# Redesigning an antibody Fv against an R3H domain-containing protein

The target was an R3H domain-containing protein from Granulicella sp. WH15.

Target sequence: MSKLNNLSNRVVCFLNRVIRQSGLGLEFQVEIERRCDCGCGEDGLLVVFEGPDTDLLLANRSELLTALEHVTAAMLRLPASRRRVLSFDVGSLRAEREQRLYCEAAVAMNLVESTGRMYSFAPMVRRDRHILIHQLEDHGLHAESVGVGWHRHVVVYPSTGLAYGGVGSSPPAESSSGLSSGTSPSLGLT

Starting Fv, numbered sequentially along each chain: VH: EVQLVESGPSLVKPSQTLSLTCSVTGDSVTSHLWNWIRKFPGNKLEFMGYIDKHGFIHYKPSLKSRISITRDTSKNQYFLQLNSVTAEDTATYYCARSNLYEDDDTYAMDYWGQGTSVTVSS VL: DIQMTQTTSSLSASLGDGITISCRASQDIDSFLNWYQQKPDGTVKLLIYYTDSLHSGVPSRFSGSGSGTDYSLTISNLEQEDIATYFCQQAYNDSMTFGGGTKLEIK

Computed backbone of the complex, before any changes:
């Protein structure tokens, strides 16, 4: 923990300077992000931005947010193997993502119950997969991460433990040209 | 110590099915992700497919119509079948284990078999 | 498919030298890059995973670097046992594509 506290202080000092010098209307909080409930992973830092200029961070597919994350990691001299120690997010984006994951879990639980087959979610980052798995397990369903690298996604199983060959959104083919649009339907399981 | 050993025929006739077995000791076929890889004459490696610890399977798209990967958890083995082989399937075939490195959310092949040479010839 | 290119197919170097082997991806692979060593006897070992993480038991004279599309394996203080072919491999997606290999010979 003392290493994370040192790293957190350095992140705070750097970002405060950047925000002050840029004049952007941004605030941030630094959170400890647990990587694994089993304690097998290394903890990390999550920086969550708020304020009126967060729309600038999110513009052009979060280009500025990503660049700021990269520059911050470089200023801290984090090697590639330690780059995932530091993650940046925006409060409104985080809230929208969590709502989307909740709705997707509700749809998946309904499909698994109605078909008796497992359901595969679209690929998503580790933080989102953990949120989704915890939510599904809180409702009594077994869920796991499968796939490699960028294709890693959640699979949820029926309570009876029946077949492979799940029903659900498969990862798209290698074409990744942002074809997703519209909101996921809410089925109101809550 | 984890060890992987490939076994199967060294010569297969065109249009037949190539069947290989990977026998695993020192680990369970249900605990990791397990791969088939081949090395062509000319030293080029090709990933063919995997079966993960949950039993989910991925095949290289160009092989999908001809390939099958299965496992037998009671014998601690996993298998490759490649249908309708041609001379272009002549290669050394490897099985390999992939470990998930949680901190990086990445797989790497940390144990390999020694390989088995397969020639496809009339 | 993500193409992995090792433009140098073979290298010759002297004992004690340092060398660098390059690997280029056809797209950004976000540091999901592994390095393997295949000895002349056919034995394959993992050297480095995730760009620069040294696999257990691998000597510290091996190191990796890179980002985006461009990656490198560096071997310092070459030893006779380093005679091998070196492969990069992307772990960015399920295709897990390998590079063409770079054969190292000692003069």
């Amino acid at each position: 923990m003392s290493k994370l506290n040192n790293l957190s202080n350095r992140v705070v000092c750097f970002l405060n300077r950047v925000i002050r010098q840029s004049g952007l209307g941004l605030e941030f909080q630094v959170e400890i992000e647990r990587r694994c409930d089993c304690g097998c992973g290394e903890d990390g830092l999550l920086v969550v931005f708020e304020g009126p200029d967060t729309d600038l961070l999110l513009a052009n597919r979060s280009e500025l947010l990503t660049a700021l994350e990269h520059v911050t990691a470089a200023m801290l001299r984090l090697p590639a193997s330690r780059r995932r120690v530091l993650s940046f997010d925006v409060g409104s984006l985080r809230a929208e993502r969590e709502q989307r994951l909740y709705c997707e879990a509700a749809v998946a639980m309904n499909l698994v119950e109605s078909t008796g087959r497992m359901y595969s979610f679209a690929p998503m980052v580790r933080r989102d997969r953990h949120i989704l798995i915890h939510q599904l397990e809180d409702h009594g369903l077994h869920a796991e991460s499968v796939g490699v690298g960028w294709h890693r996604h959640v699979v949820v199983y029926p309570s009876t433990g029946l077949a492979y060959g799940g029903v659900g959104s498969s990862p798209p083919a290698e074409s990744s040209s942002g074809l997703s649009s519209g909101t996921s339907p809410s089925l109101g399981l809550t | 110590e984890v060890q992987l050993v490939e076994s199967g025929p060294s010569l297969v006739k065109p249009s037949q099915t190539l069947s290989l077995t990977c026998s695993v000791t020192g680990d369970s076929v249900t605990s990791h992700l397990w791969n088939w890889i081949r090395k062509f004459p000319g030293n080029k490696l090709e990933f063919m497919g995997y079966i993960d610890k949950h039993g989910f399977i991925h095949y290289k798209p160009s092989l999908k119509s001809r390939i099958s990967i299965t496992r037998d958890t009671s014998k601690n083995q996993y298998f490759l079948q490649l249908n309708s082989v041609t001379a272009e399937d002549t290669a050394t075939y490897y099985c390999a284990r992939s470990n998930l490195y949680e901190d990086d959310d990445t797989y790497a092949m940390d144990y390999w078999g020694q390989g088995t040479s397969v020639t496809v010839s009339s | 498919d993500i193409q992995m290119t090792q433009t140098t197919s073979s290298l010759s170097a002297s004992l004690g030298d340092g060398i660098t082997i390059s690997c280029r991806a056809s797209q950004d692979i976000d540091s999901f890059l592994n390095w393997y060593q295949q000895k002349p006897d056919g034995t394959v070992k993992l050297l480095i995973y995730y760009t620069d993480s040294l696999h257990s038991g691998v000597p510290s004279r091996f190191s990796g670097s890179g980002s985006g599309t461009d990656y490198s394996l560096t071997i310092s203080n070459l030893e006779q046992e380093d005679i091998a072919t070196y492969f990069c491999q992307q772990a960015y997606n399920d295709s897990m594509t390998f590079g063409g290999g770079t054969k190292l010979e000692i003069k």

Every structure and effect described here came from computational prediction rather than measurement.

## The light-chain loops

The first design was VL Y92G, and its predicted binding outlook was strongly positive. VL Tyr92, in CDR-L3, had packed against target Trp150 and formed a backbone-to-backbone hydrogen bond with it. Glycine kept that bond, and in a shifted pose the tryptophan settled against VL Ile2, Ile29 and Asn93. VL Asn93 and Asp94 gave up contacts with target His151 and Val148, respectively. I infer that the tyrosine ring had kept Trp150 from a better seat. This design became the template, the running best on which further mutations were made.

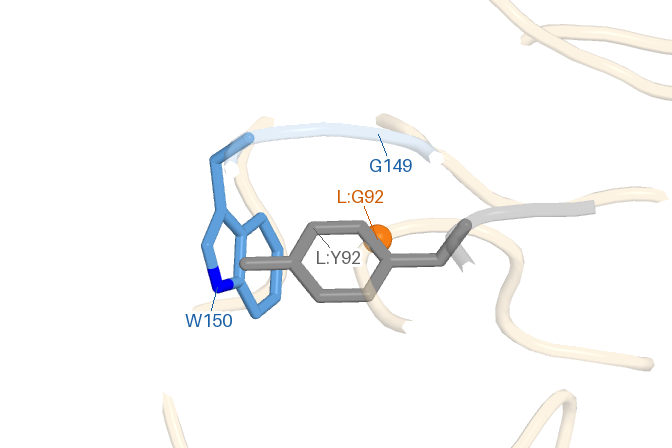
VL Y92G beside target Gly149 and Trp150, with the old side chain in gray, the new one in orange and target residues in blue. The close-ups each come from a single predicted structure, whose polar contacts are dashed; the text counts only contacts that most of the models share.

As for VL F32L/T51W/G92I, the Fv ended up with far weaker predicted binding. VL Phe32 had covered target Gly149 and Trp150, whereas leucine found no lasting contact, and Trp51 only grazed target Ala80, against which threonine had packed. VL Ile92 kept the backbone bond and touched Trp150 itself, but VL Ile2 no longer did. Losing the ring and refilling position 92 could both have hurt. The template was unchanged.

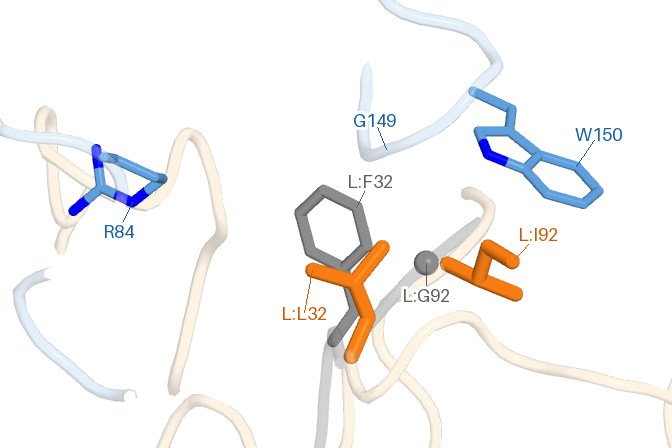
VL G92I and F32L with target Arg84, Gly149 and Trp150.

## CDR-H3 and CDR-H2

With VH D104S applied, predicted binding was roughly maintained. VH Asp104, in CDR-H3, had only brushed target Ser81 and Arg84, and serine still brushed Arg84. The pose shifted and relieved a like-charge approach between VH Asp103 and target Glu42, to no evident benefit. The carboxylate at 104 seemed dispensable, but the mutation was not kept at this point.

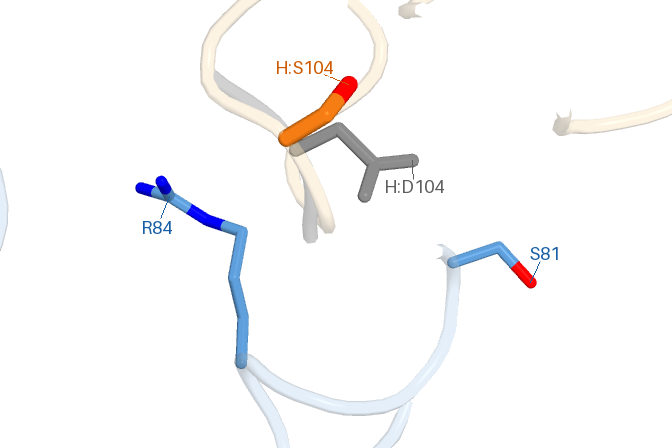
VH D104S near target Ser81 and Arg84.

Predicted affinity for the VH Y50V variant fell sharply. VH Tyr50, in CDR-H2, had packed on target Val148, and with valine there the complex could not be modelled reliably. A short, branched side chain probably could not span the distance the ring had covered. The template kept its tyrosine.

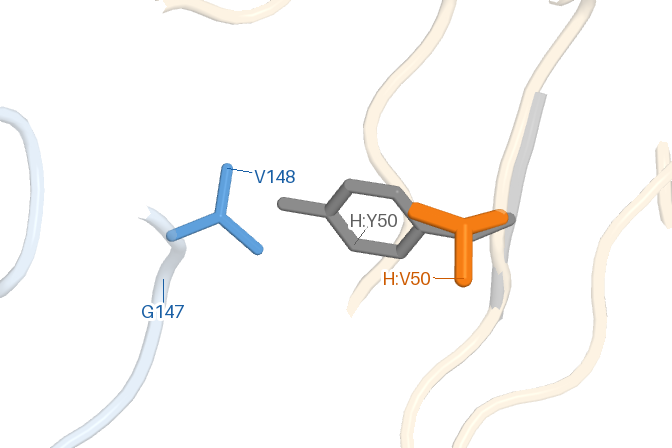
VH Y50V by target Gly147 and Val148.

My read on VH H54K/VH L100K/VL Y50N was a large predicted loss in affinity. In the template, VH His54 hydrogen-bonded to target Glu144, VH Leu100 packed on target Arg152, and VL Tyr50 lay against target Ser81. The variant had no trustworthy pose and was dropped. A lysine beside Arg152 might have been repelled, but the three mutations could not be separated.

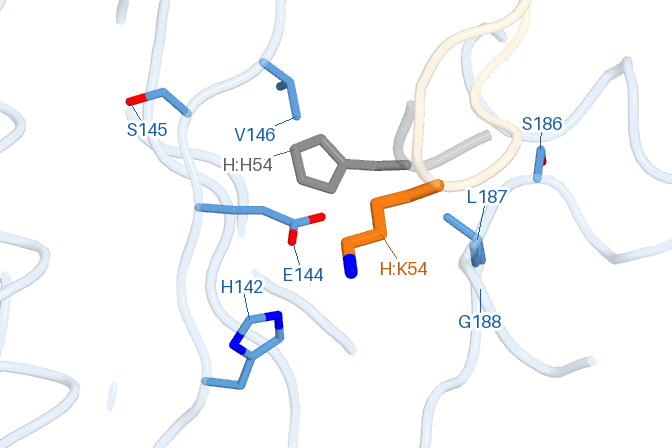
VH H54K laid onto the template's pose, near target His142, Glu144, Ser145 and Val146.

The VH Y50L mutant showed greatly diminished binding in the prediction and was set aside. Leucine made no persistent target contact where tyrosine had met Val148, and the shifted pose also took VH Phe56 off target Val155. Together with the valine result, this suggested that hydrophobicity alone was insufficient: the position seemed to need the reach and flat face of a ring.

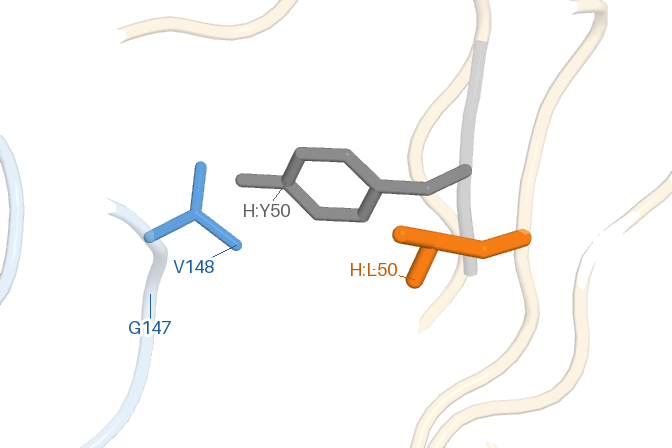
VH Y50L by target Gly147 and Val148.

## Around the target's Val148 loop

For VL S53D/A91Y/M96L, the predicted binding outlook was strongly negative. VL Ser53 had lightly touched target Ser81, Ala91 had sat at the edge of target Val148 and Gly149, and Met96 had packed on Val148. No dependable pose emerged to show the new contacts. A tyrosine in alanine's space may have crowded the target loop, though that was only one possibility. None of these mutations was kept.

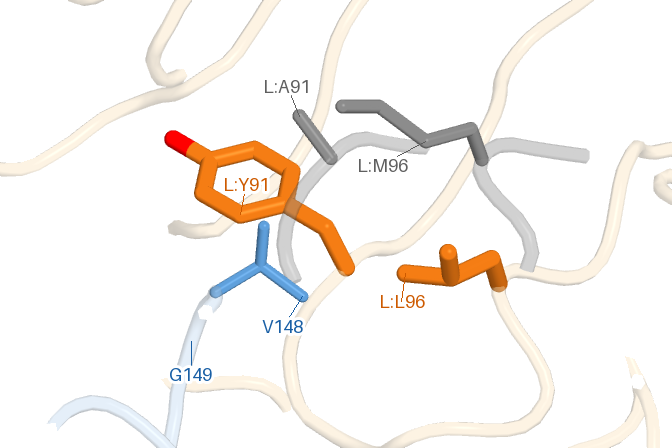
VL A91Y and M96L with target Val148 and Gly149.

As for VH Y50R/VH E102L/VL G92S, the Fv was predicted to bind far worse, and the template stood. VH Arg50 scarcely reached target Val148, while VH Leu102, like the glutamate before it, made only glancing contacts. VL Ser92 kept the backbone bond and packed on target Trp150, but in the shifted pose the tryptophan traded VL Ile2, Ile29 and Asn93 for VL Asp30. Even a small side chain at 92 may have disturbed that seat, although losing VH Tyr50 could have explained the drop by itself.

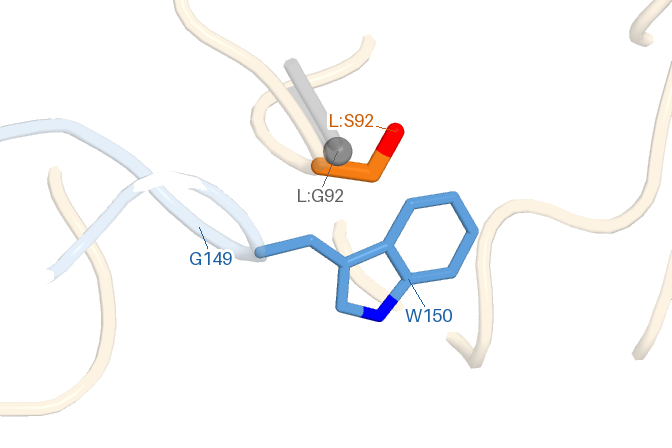
VL G92S with target Gly149 and Trp150.

With VH H58R/VH Y59S/VL M96Y applied, predicted binding was reduced, and the design was not adopted. Neither VH position held a stable target contact before or after. VL Tyr96 only skimmed target Val148, where the flexible methionine had packed. The pose moved, giving VH Asp104 a salt bridge to target Arg84 and bringing VL Asp94 onto Val148, but pulling VH Phe56 off target Met118, Val146 and Val155. The gains apparently did not repay the lost hydrophobic packing.

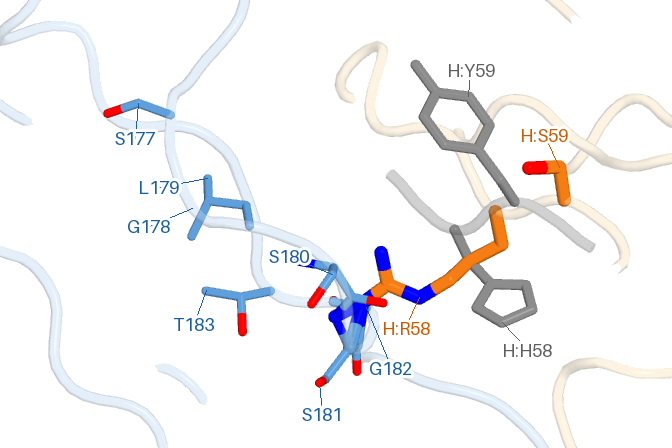
VH H58R and Y59S with the target stretch from Ser177 to Thr183.

Predicted affinity for the VH D52N/Y59A/D105H variant went down steeply. VH Asp52 had been marginal to target Val146 and VH Tyr59 had no regular contact, but VH Asp105 had formed salt bridges with target Arg129 and Arg152. Histidine could not supply that negative charge, making it my main suspect, though it was never tested alone. The design gave no credible pose and was discarded.

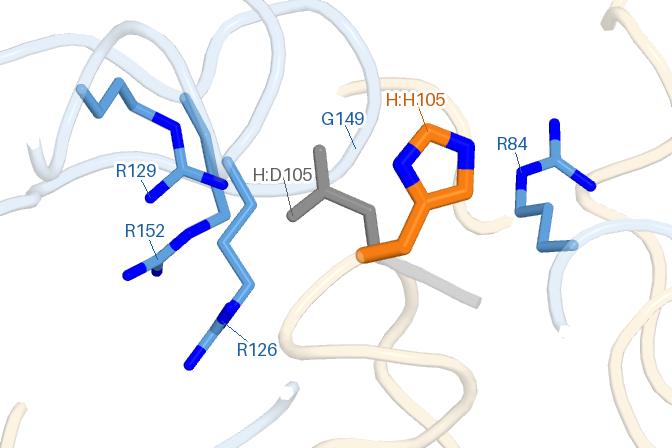
VH D105H among target Arg84, Arg126, Arg129, Gly149 and Arg152.

On VH G55E/VL A91H/VL G92H, my read of the prediction was a major loss in affinity. VH Gly55 had made no consistent target contact, while VL Ala91 and Gly92 lay along the target loop from Val148 to Trp150. Adjacent imidazole rings plausibly overfilled that space, but the pose was too uncertain to confirm it. The template stayed as it was.

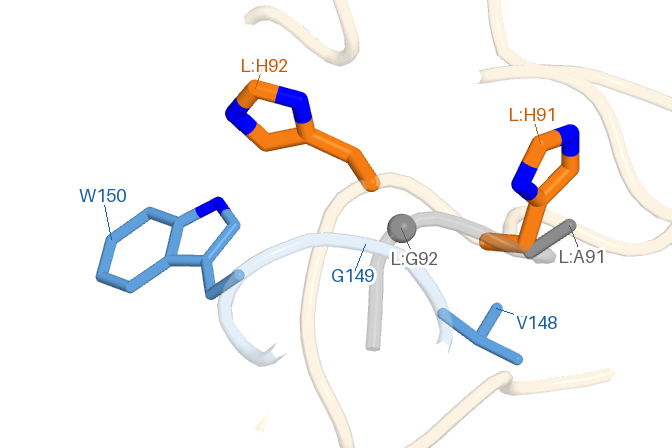
VL G92H and A91H with target Val148, Gly149 and Trp150.

## CDR-H3 and the light-chain loops

The VH N99A/VH D104S/VL D52L mutant showed enhanced predicted binding and became the new template, retaining VL Y92G. In CDR-L2, Asp52 had hydrogen-bonded to target Ser81, whereas leucine packed on both Ala80 and Ser81. VH position 99 had no lasting contact either way, and VH Ser104 just brushed target Arg84. As the pose shifted, VH Tyr101 came onto target Cys40, and VH Asp103 gained a backbone hydrogen bond to Arg84 while escaping the repulsion from target Glu42. D104S alone had been neutral, so the gain presumably came from the leucine's packing, an effect of Ala99 on loop shape, or the mutations acting together.

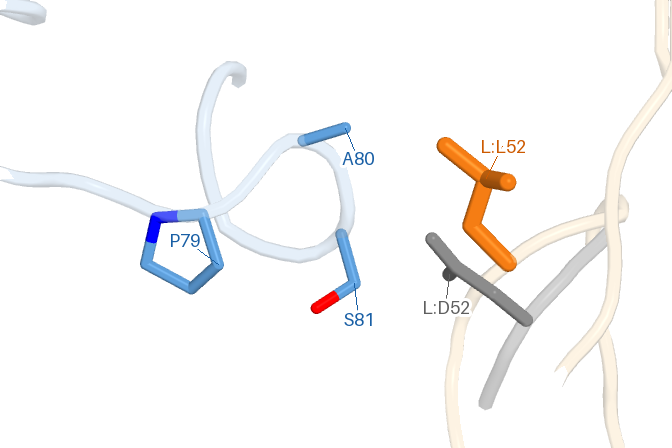
VL D52L against target Pro79, Ala80 and Ser81.

The predicted binding outlook for VH Y101I/VH Y107L/VL N93L was very poor. In the new template, VH Tyr101 packed on target Cys40, VH Tyr107 on target Val148, and VL Asn93 on target Trp150. All three became branched aliphatic residues, and no reliable pose remained. Shape may again have mattered more than hydrophobicity, but I could not single out a mutation. None was carried forward.

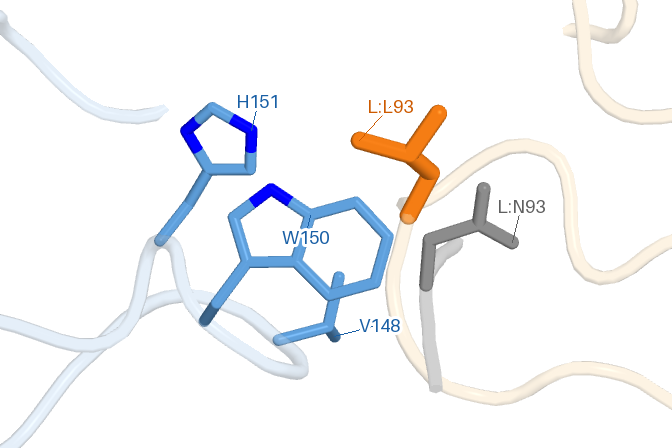
VL N93L near target Val148, Trp150 and His151.

As for VH L100N/VH Y101K/VL M96L, modelled binding ended up far worse, leaving the template in place. VH Leu100 and Tyr101 had rested against target Arg152 and Cys40, and VL Met96 against target Val148. Polar replacements in CDR-H3 probably suited those packing roles badly, though without a convincing pose that remained a guess. VL M96L had now appeared in two much weaker designs, never alone.

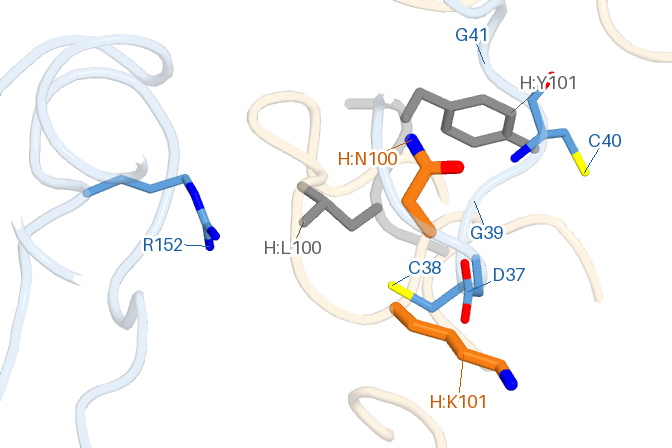
VH L100N and Y101K laid onto the template's pose, with target Asp37 to Gly41 and Arg152.

With VH Y101F/VL Y50D/VL L52W applied, predicted binding was heavily reduced. VH Phe101 lost the tyrosine's contact with target Cys40. VL Asp50 replaced ring packing on target Arg84 with a salt bridge, and the bulky VL Trp52 only grazed the Ala80 and Ser81 surface that leucine had covered. CDR-H3 picked up other contacts in the shifted pose, but VH Phe56 left target Met118 and Val146, and VH Leu100 left target Arg152. Once more a salt bridge to Arg84 seemed not to offset lost packing, and the design was dropped.

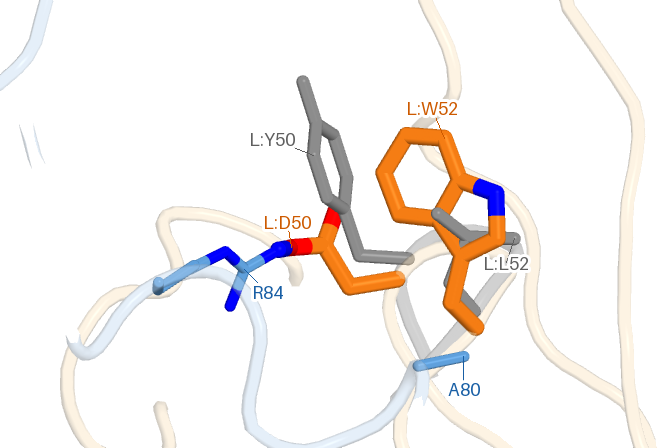
VL L52W and Y50D near target Ala80 and Arg84, with the template laid onto the new pose.

## What the target wants from a binder

The best design carried VL Y92G/D52L and VH N99A/D104S. It was predicted to bind far better than the starting Fv, with moderate confidence in the modelled interface.

Its sequence: VH: EVQLVESGPSLVKPSQTLSLTCSVTGDSVTSHLWNWIRKFPGNKLEFMGYIDKHGFIHYKPSLKSRISITRDTSKNQYFLQLNSVTAEDTATYYCARSALYEDSDTYAMDYWGQGTSVTVSS VL: DIQMTQTTSSLSASLGDGITISCRASQDIDSFLNWYQQKPDGTVKLLIYYTLSLHSGVPSRFSGSGSGTDYSLTISNLEQEDIATYFCQQAGNDSMTFGGGTKLEIK

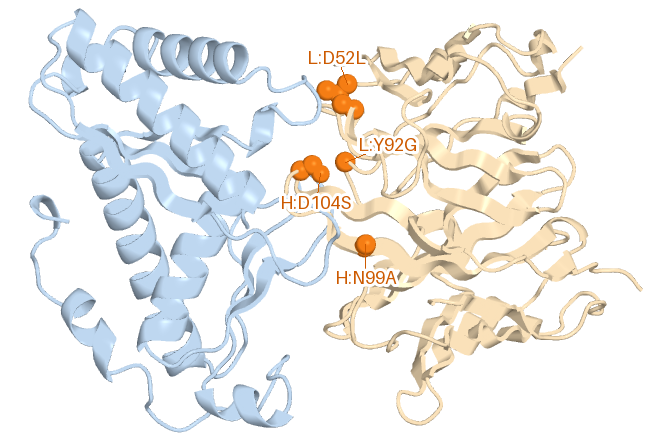
The final complex, with the target in pale blue, the Fv in pale orange and side chains that differ from the start as orange spheres.

The predictions favored a close fit around the target's Val148 to Trp150 loop. The firmest evidence, from single mutations, was for glycine at VL 92, which kept its backbone bond while letting Trp150 lie against VL Ile2, Ile29, Phe32 and Asn93, and for tyrosine at VH 50, against Val148. VH Tyr107, VL Asp94 and VL Met96 completed the packing around that valine.

The other preferences rested on contacts and grouped mutations. They pointed to an aromatic VH Phe56 on target Met118 and Val146, a hydrogen-bonding VH His54 at target Glu144, and an acidic VH Asp105 between target Arg129 and Arg152. They also favored packing by VH Leu100 on target Arg152, VH Tyr101 on target Cys40, VL Tyr50 on target Arg84, and the medium-sized, nonpolar VL Leu52 on target Ala80 and Ser81.

The predictions argued against adding bulk at VL 91 or 92, replacing contacting rings with aliphatic side chains, removing the charge at VH 105, and gaining a salt bridge to target Arg84 at the expense of hydrophobic packing.